A binder for this site on the Type 11 methyltransferase from Paenibacillus faces a mixed surface. Aromatic and aliphatic side chains lie among arginines and acidic residues, so covering the nonpolar patches also means accommodating the charges beside them.

Target sequence: MNGEKSDPLYEGAWWDEHCTFFSDEALWERGGRKQLLAYLRSFAGEPAGCRLLDVGCGPGIGTRRFAELGFCASGVDLSPGMTAAARRTGLDIRLADGCQLPYESGSFDYTVACTVVEWVRHPMALLAEMKRVTRPGGGVITAILGPRTLPHDDAFRRLYGEPANYNMLLPVELHRALTETGLSIRSTTGVRHPDVPVELYRQMDMVTKSFCSTMWIVGADKPAE

The starting design is a 63-residue minibinder that meets the site with two helices and the loop between them.

Starting sequence: GKEEKLKTIRKLKVEYTDFKDKVQEAIKKAKEEGIDTDGMLEEIDSDISKALKNLDELEAKLQ

Modelled complex:
Amino acid sequence: MNGEKSDPLYEGAWWDEHCTFFSDEALWERGGRKQLLAYLRSFAGEPAGCRLLDVGCGPGIGTRRFAELGFCASGVDLSPGMTAAARRTGLDIRLADGCQLPYESGSFDYTVACTVVEWVRHPMALLAEMKRVTRPGGGVITAILGPRTLPHDDAFRRLYGEPANYNMLLPVELHRALTETGLSIRSTTGVRHPDVPVELYRQMDMVTKSFCSTMWIVGADKPAE
Amino acid sequence: GKEEKLKTIRKLKVEYTDFKDKVQEAIKKAKEEGIDTDGMLEEIDSDISKALKNLDELEAKLQ
């Protein structure tokens, strides 16, 4: 009980210690995060004038990239250090728990969580809040780290009932969580694991790709009223 | 190339067979402890089997 309440993972301190990889701006110029930018633009069709919330925005690098695509981008993060850095973008950045977003229902056309859902204590609560603040007919986009990535290797112990710092959210679990939240999955895309040859990856079915991707991106629609 | 693809497939099959074994152990442990996973672990196990089957099919095409 006390450990859960003061666990650095859920109060942001772990992120400052272990998330240098996710703070590197070069990650947004190549690889999975570049692919997320392309996916989001395609998913939205026309970003101009669309309000977007970056849930778990970190130092705001992604939030700025979304704004550069044309979105009216805002960000939230649980870490005070990260939000202080992110505010230097000049964008609307708030210190908040993603499981209790500081916005009215329907405030955004799109909400995005890039490598966030798999780290929060209550993934279903996060998804419910993302859905709530997304307008009817809007979109919820999630990207999670895939199997065979360093965080997944560490979190595997949870299958044996051992403590882990990571939910080990697999693509099949993300799909189920999104549908159970009441969202309708429109499309998915995987970021090929570099150890898998391009032609082989292309020939894989969707389920096999989900195990051979470093990041799995899912776009879901919130039903119209 | 063909050799690279075959080597990758074989490596992936070993890794995901090992993962499947661990998921099956977790299913057994959850049942022993009375933990209700609402079929989630079984769904994961089924998806690993589907991926292994697809890898088998891709391997056969290359040989």

All structures here are modeled, and every effect on binding is a prediction drawn from them, not a measurement. Each trial mutates the baseline, the best binder so far.

Trial 1 pairs Lys22→His in helix 1 with Met40→Glu in helix 2. Lys22 touches target Phe156, and Met40 rests against target Glu173 and Arg176. Compared with the baseline, the pair produces about equivalent predicted binding and is not kept. His22 hydrogen-bonds to target Tyr160, while Glu40 leaves Arg176 and sits beside the like-charged Glu173. A gain and a loss may cancel, but neither mutation is tested alone.

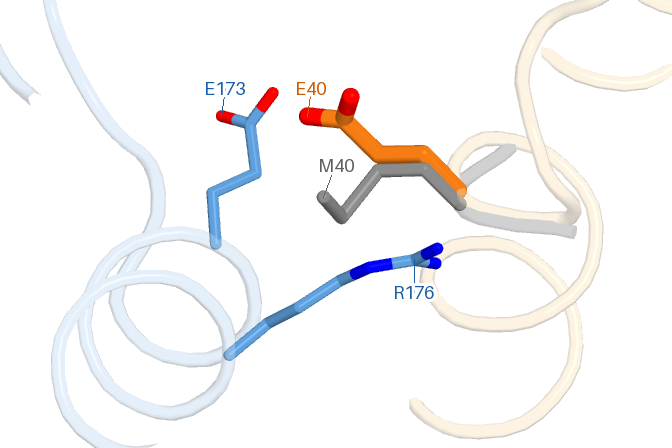
Met40→Glu, with the old side chain in gray, the new one in orange, and target Glu173 and Arg176 in blue. Here and below, any dashes link polar atoms that lie close in one sampled model; the text goes by what most predictions agree on, which may be fewer bonds.

Trial 2 is Asp38→Glu in the loop. Asp38 holds target Arg176 through a backbone hydrogen bond and a salt bridge, close to the target's acidic Glu180. One would expect this variant to bind about as tightly as the baseline, which stays. Glu38 keeps only the backbone bond. Perhaps the salt bridge adds little, or escaping Glu180 offsets its loss.

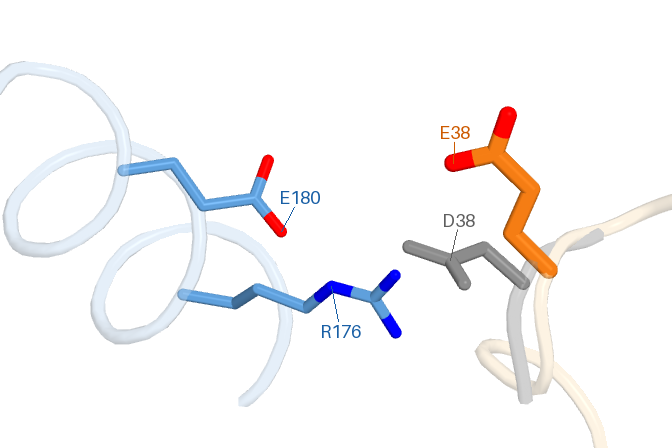
Asp38→Glu beside target Arg176 and Glu180.

Trial 3 concerns Lys29→Val in helix 1, where the lysine lies against target Tyr160 and hydrogen-bonds to its backbone. The mutation hardly changes predicted binding and is set aside. Valine preserves the packing without the hydrogen bond, suggesting that this bond is dispensable.

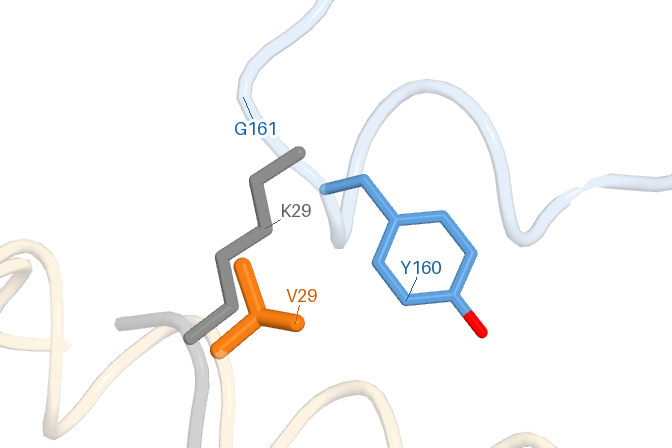
Lys29→Val near target Tyr160 and Gly161.

Trial 4 makes Asp47→Glu in helix 2, where the aspartate contacts target Val172, Val207 and Phe211. With this mutation, the complex is predicted to form far more readily, and Glu47 enters the baseline. It touches the same residues, so the contacts do not explain the gain. Its extra methylene might fit the nonpolar patch better while letting the carboxylate reach water.

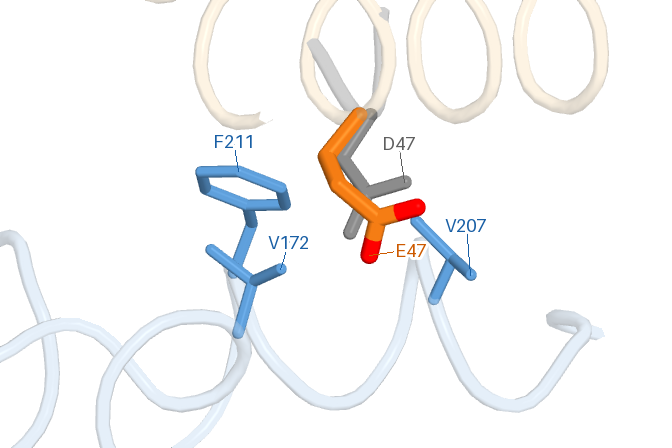
Asp47→Glu with target Val172, Val207 and Phe211.

Trial 5, Glu47→Lys, reverses the charge against those same target residues. It greatly weakens predicted binding, so Glu47 stays. Again the partners are unchanged. Since lysine is also long and aspartate is also acidic, the position seems to need glutamate's combination of reach and charge.

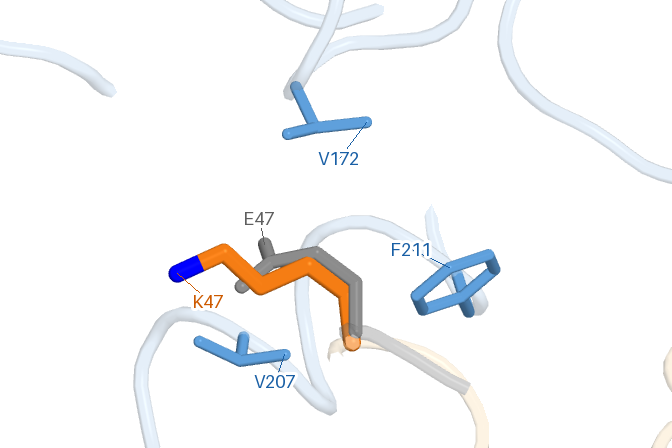
Glu47→Lys with target Val172, Val207 and Phe211.

Trial 6 is Lys5→Met in helix 1. Lys5 leans on target Glu199 and forms a salt bridge with it. For predicted binding, the mutation is beneficial, and Met5 joins the baseline. It still touches Glu199 and adds target Pro197 and Leu200, so nonpolar burial probably outweighs the lost ion pair. Elsewhere, binder Val23 meets target Phe156, while binder Ala26 leaves target Leu159.

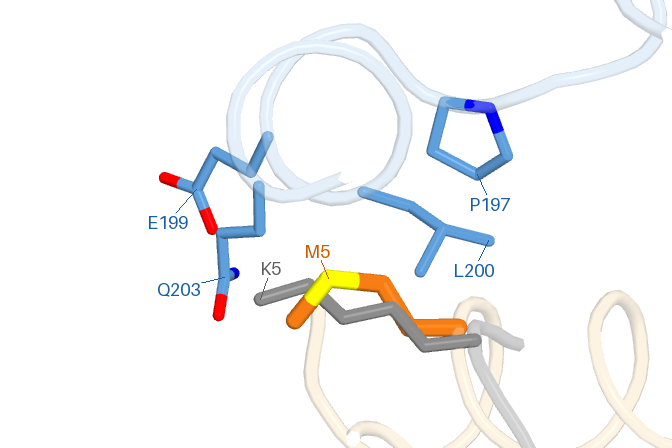
Lys5→Met among target Pro197, Glu199, Leu200 and Gln203.

Trial 7 returns to the loop with Asp38→Pro, replacing the residue that is hydrogen-bonded and salt-bridged to target Arg176. Compared with the baseline, it produces looser computed binding and is dropped. Pro38 retains the backbone bond but has no salt bridge. Glu38 loses that bridge without a clear cost in trial 2, so proline's restriction of the loop backbone is the likelier cause.

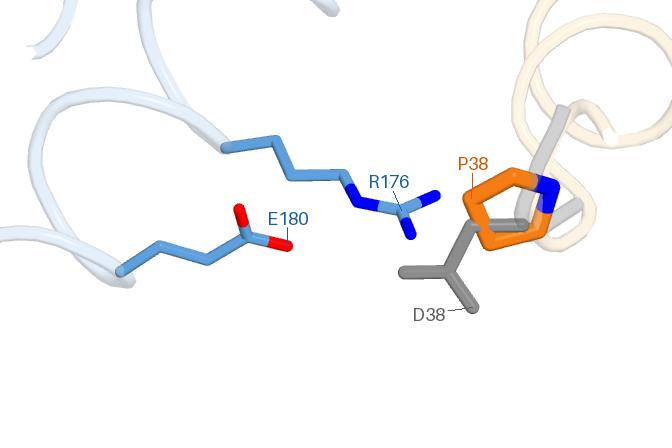
Asp38→Pro beside target Arg176 and Glu180.

Trial 8, Leu41→Val, shortens a helix 2 side chain that touches target Leu159. The variant is expected to bind about as tightly as the baseline, and Leu41 remains. Valine still reaches Leu159, so a smaller nonpolar group apparently suffices.

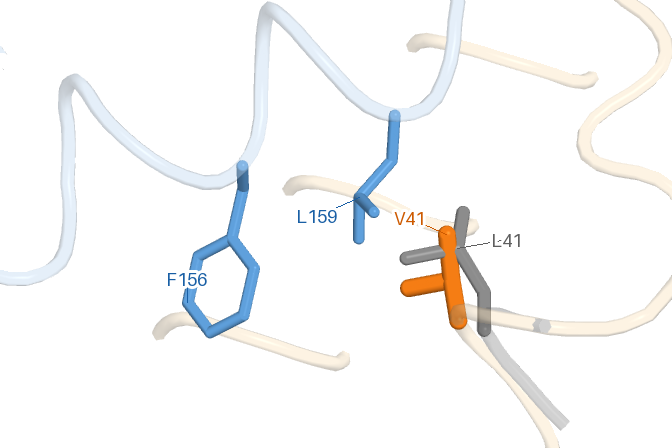
Leu41→Val near target Phe156 and Leu159.

Trial 9 takes up Leu58→Tyr, late in helix 2, where leucine sits against target Gln203 and Met204. It hurts predicted binding badly and is rejected. Tyr58 keeps Met204, loses Gln203 and hydrogen-bonds to the backbone of target Asp205. Binder Asn54 gives up its own packing and backbone bond there for a different hydrogen bond to Asp205, and binder Ala51 loses target Phe211. The bulky ring may unseat this stretch of helix, at a cost that a new salt bridge from binder Lys11 to target Asp195 does not repay.

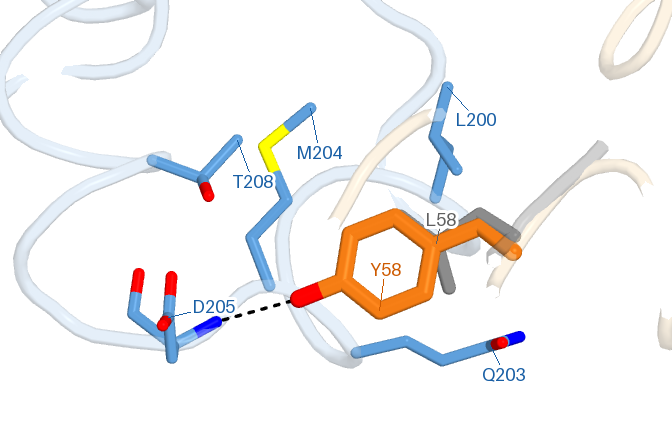
Leu58→Tyr among target Leu200, Gln203, Met204, Asp205 and Thr208.

Trial 10 combines Thr8→Ile in helix 1 with Leu55→Glu in helix 2. Thr8 touches target Pro197 and Leu200, and Leu55 covers target Thr208. If the binder takes both, the modeled complex forms far less readily, so neither is kept. Ile8 loses Leu200, and Glu55 only grazes Thr208. Binder Glu4 also leaves Pro197, although binder Leu12, Leu41 and Lys61 gain contacts. Trading leucine's packing for a charge is a plausible cause, but the two effects cannot be separated.

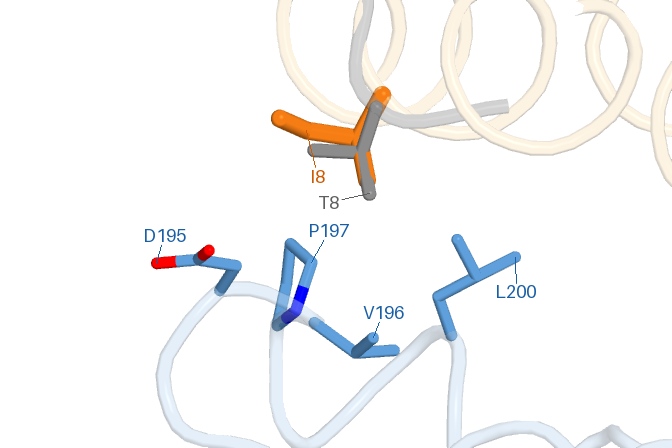
Thr8→Ile near target Asp195, Val196, Pro197 and Leu200.

Trial 11, Leu41→Tyr, puts a ring where leucine meets target Leu159. It leaves predicted binding essentially unchanged, and the baseline stands. Tyr41 maintains the contact and adds a hydrogen bond to the Leu159 backbone. With valine, leucine and tyrosine faring alike, this position appears tolerant of size.

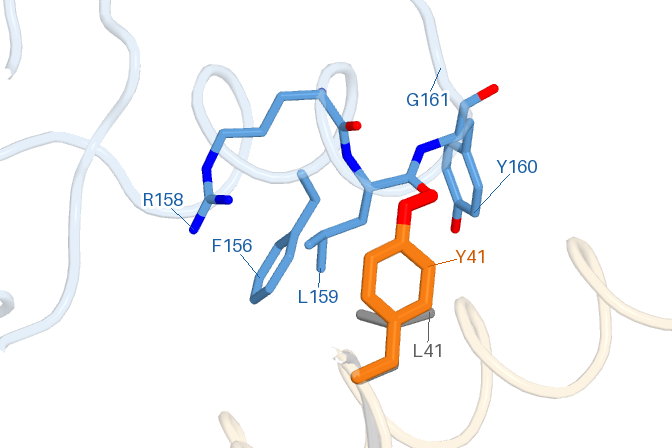
Leu41→Tyr with target Phe156, Arg158, Leu159, Tyr160 and Gly161.

Trial 12 repeats Asp38→Glu on the present baseline, where Asp38 still pairs with target Arg176 near Glu180. For computed binding, the mutation is roughly neutral and is not adopted. This time Glu38 keeps both the backbone bond and the salt bridge. Similar outcomes with and without that bridge suggest it contributes little.

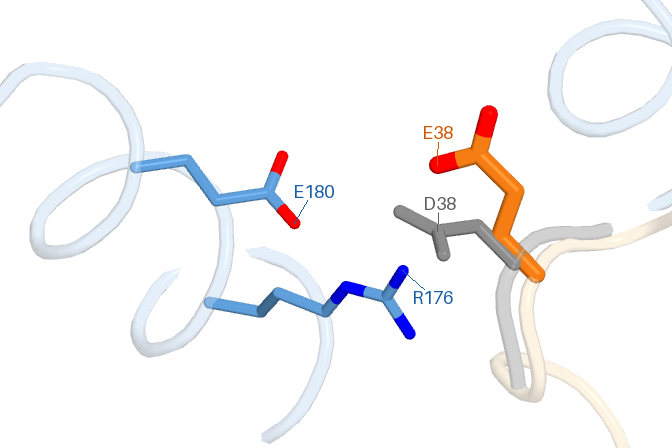
Asp38→Glu with target Arg176 and Glu180.

Trial 13 changes two helix 1 aromatics, Tyr16→Phe and Phe19→Trp. Tyr16 contacts target Phe211 and Cys212 and hydrogen-bonds to the Phe211 backbone, while Phe19 touches target His152, Phe156, Leu170 and Phe211. Together the mutations produce tighter predicted binding than the baseline, and both are carried forward. Phe16 keeps the packing without the hydrogen bond. Trp19 retains Phe156 and Phe211 but exchanges His152 and Leu170 for target Pro147 and Arg148. The broader indole may cover this surface better, or removing the hydroxyl may ease burial; neither mutation can be credited alone.

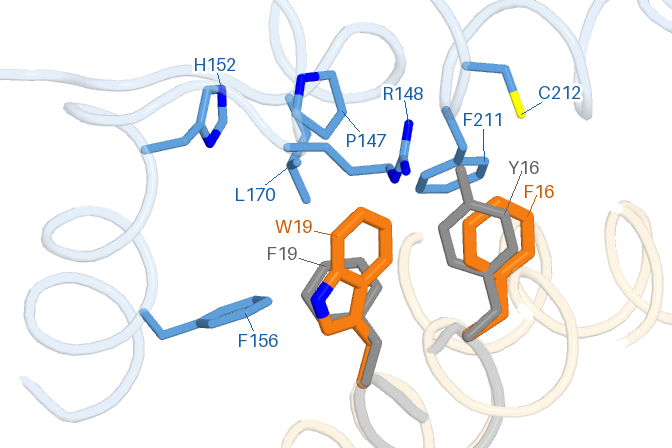
Tyr16→Phe and Phe19→Trp among target Pro147, Arg148, His152, Phe156, Leu170, Phe211 and Cys212.

Trial 14 is Ala51→Gln in helix 2, where the alanine methyl nestles against target Thr208 and Phe211. One would expect this variant to bind far more weakly than the baseline, so Ala51 stays. The variant cannot be placed reliably on the target, leaving no contacts to interpret. A polar amide may be poorly suited to this sheltered spot, but that is conjecture.

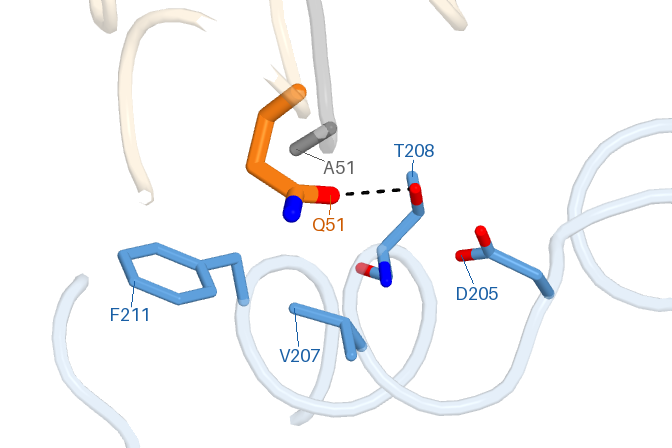
Ala51→Gln near target Asp205, Val207, Thr208 and Phe211.

Trial 15 considers Ala26→Leu in helix 1 together with Ala51→Met. Ala26 touches target Tyr160, and Ala51 again faces target Thr208 and Phe211. The pair makes little difference to predicted binding and is not retained. Leu26 adds target Phe156 and a backbone hydrogen bond to Tyr160, while Met51 keeps alanine's partners. Binder Glu15 and Phe16 also settle against target Arg148, and binder Lys29 against Tyr160. Methionine's apparent fit suggests that glutamine's problem is more than size, though Leu26 could be masking a cost.

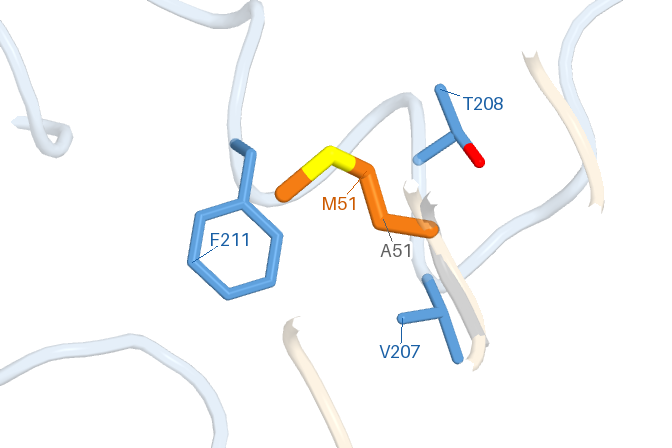
Ala51→Met near target Val207, Thr208 and Phe211.

The best design overall is the trial 13 variant, carrying Lys5→Met, Tyr16→Phe, Phe19→Trp and Asp47→Glu. It is predicted to bind far better than the start, and its interface is modeled with confidence.

Final sequence: GKEEMLKTIRKLKVEFTDWKDKVQEAIKKAKEEGIDTDGMLEEIDSEISKALKNLDELEAKLQ

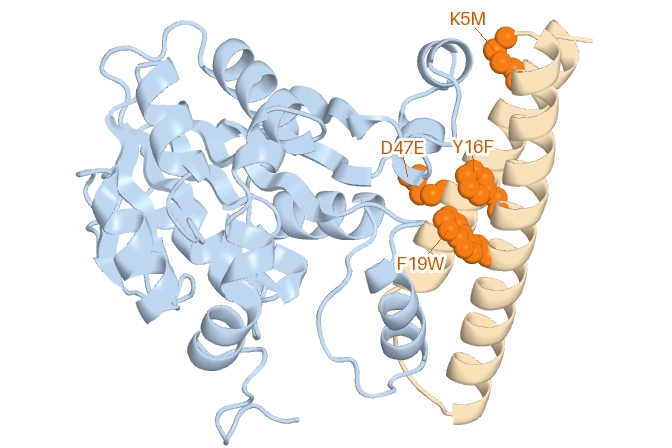
The final complex, with the target in pale blue, the binder in pale orange, and side chains that differ from the start as orange spheres.

Against this target, the predictions favor a binder that surrounds target Phe211 from both helices. Helix 1 supplies the aromatics Phe16 and Trp19, supported as a pair, and helix 2 supplies Glu47, Ile48 and Ala51. Glutamate at binder position 47 is strongly preferred to aspartate or lysine. Methionine at position 5, covering target Pro197 and Leu200, is favored over a salt-bridging lysine, and leucine suits position 58 against target Gln203 and Met204. Position 38 accepts either acidic residue opposite target Arg176, while positions 29 and 41 are permissive among the residues tried.

The predictions argue against proline at binder position 38, glutamine at 51, tyrosine at 58, and the combination of Ile8 with Glu55. Overall, they appear to reward well-fitted packing more reliably than added hydrogen bonds or salt bridges.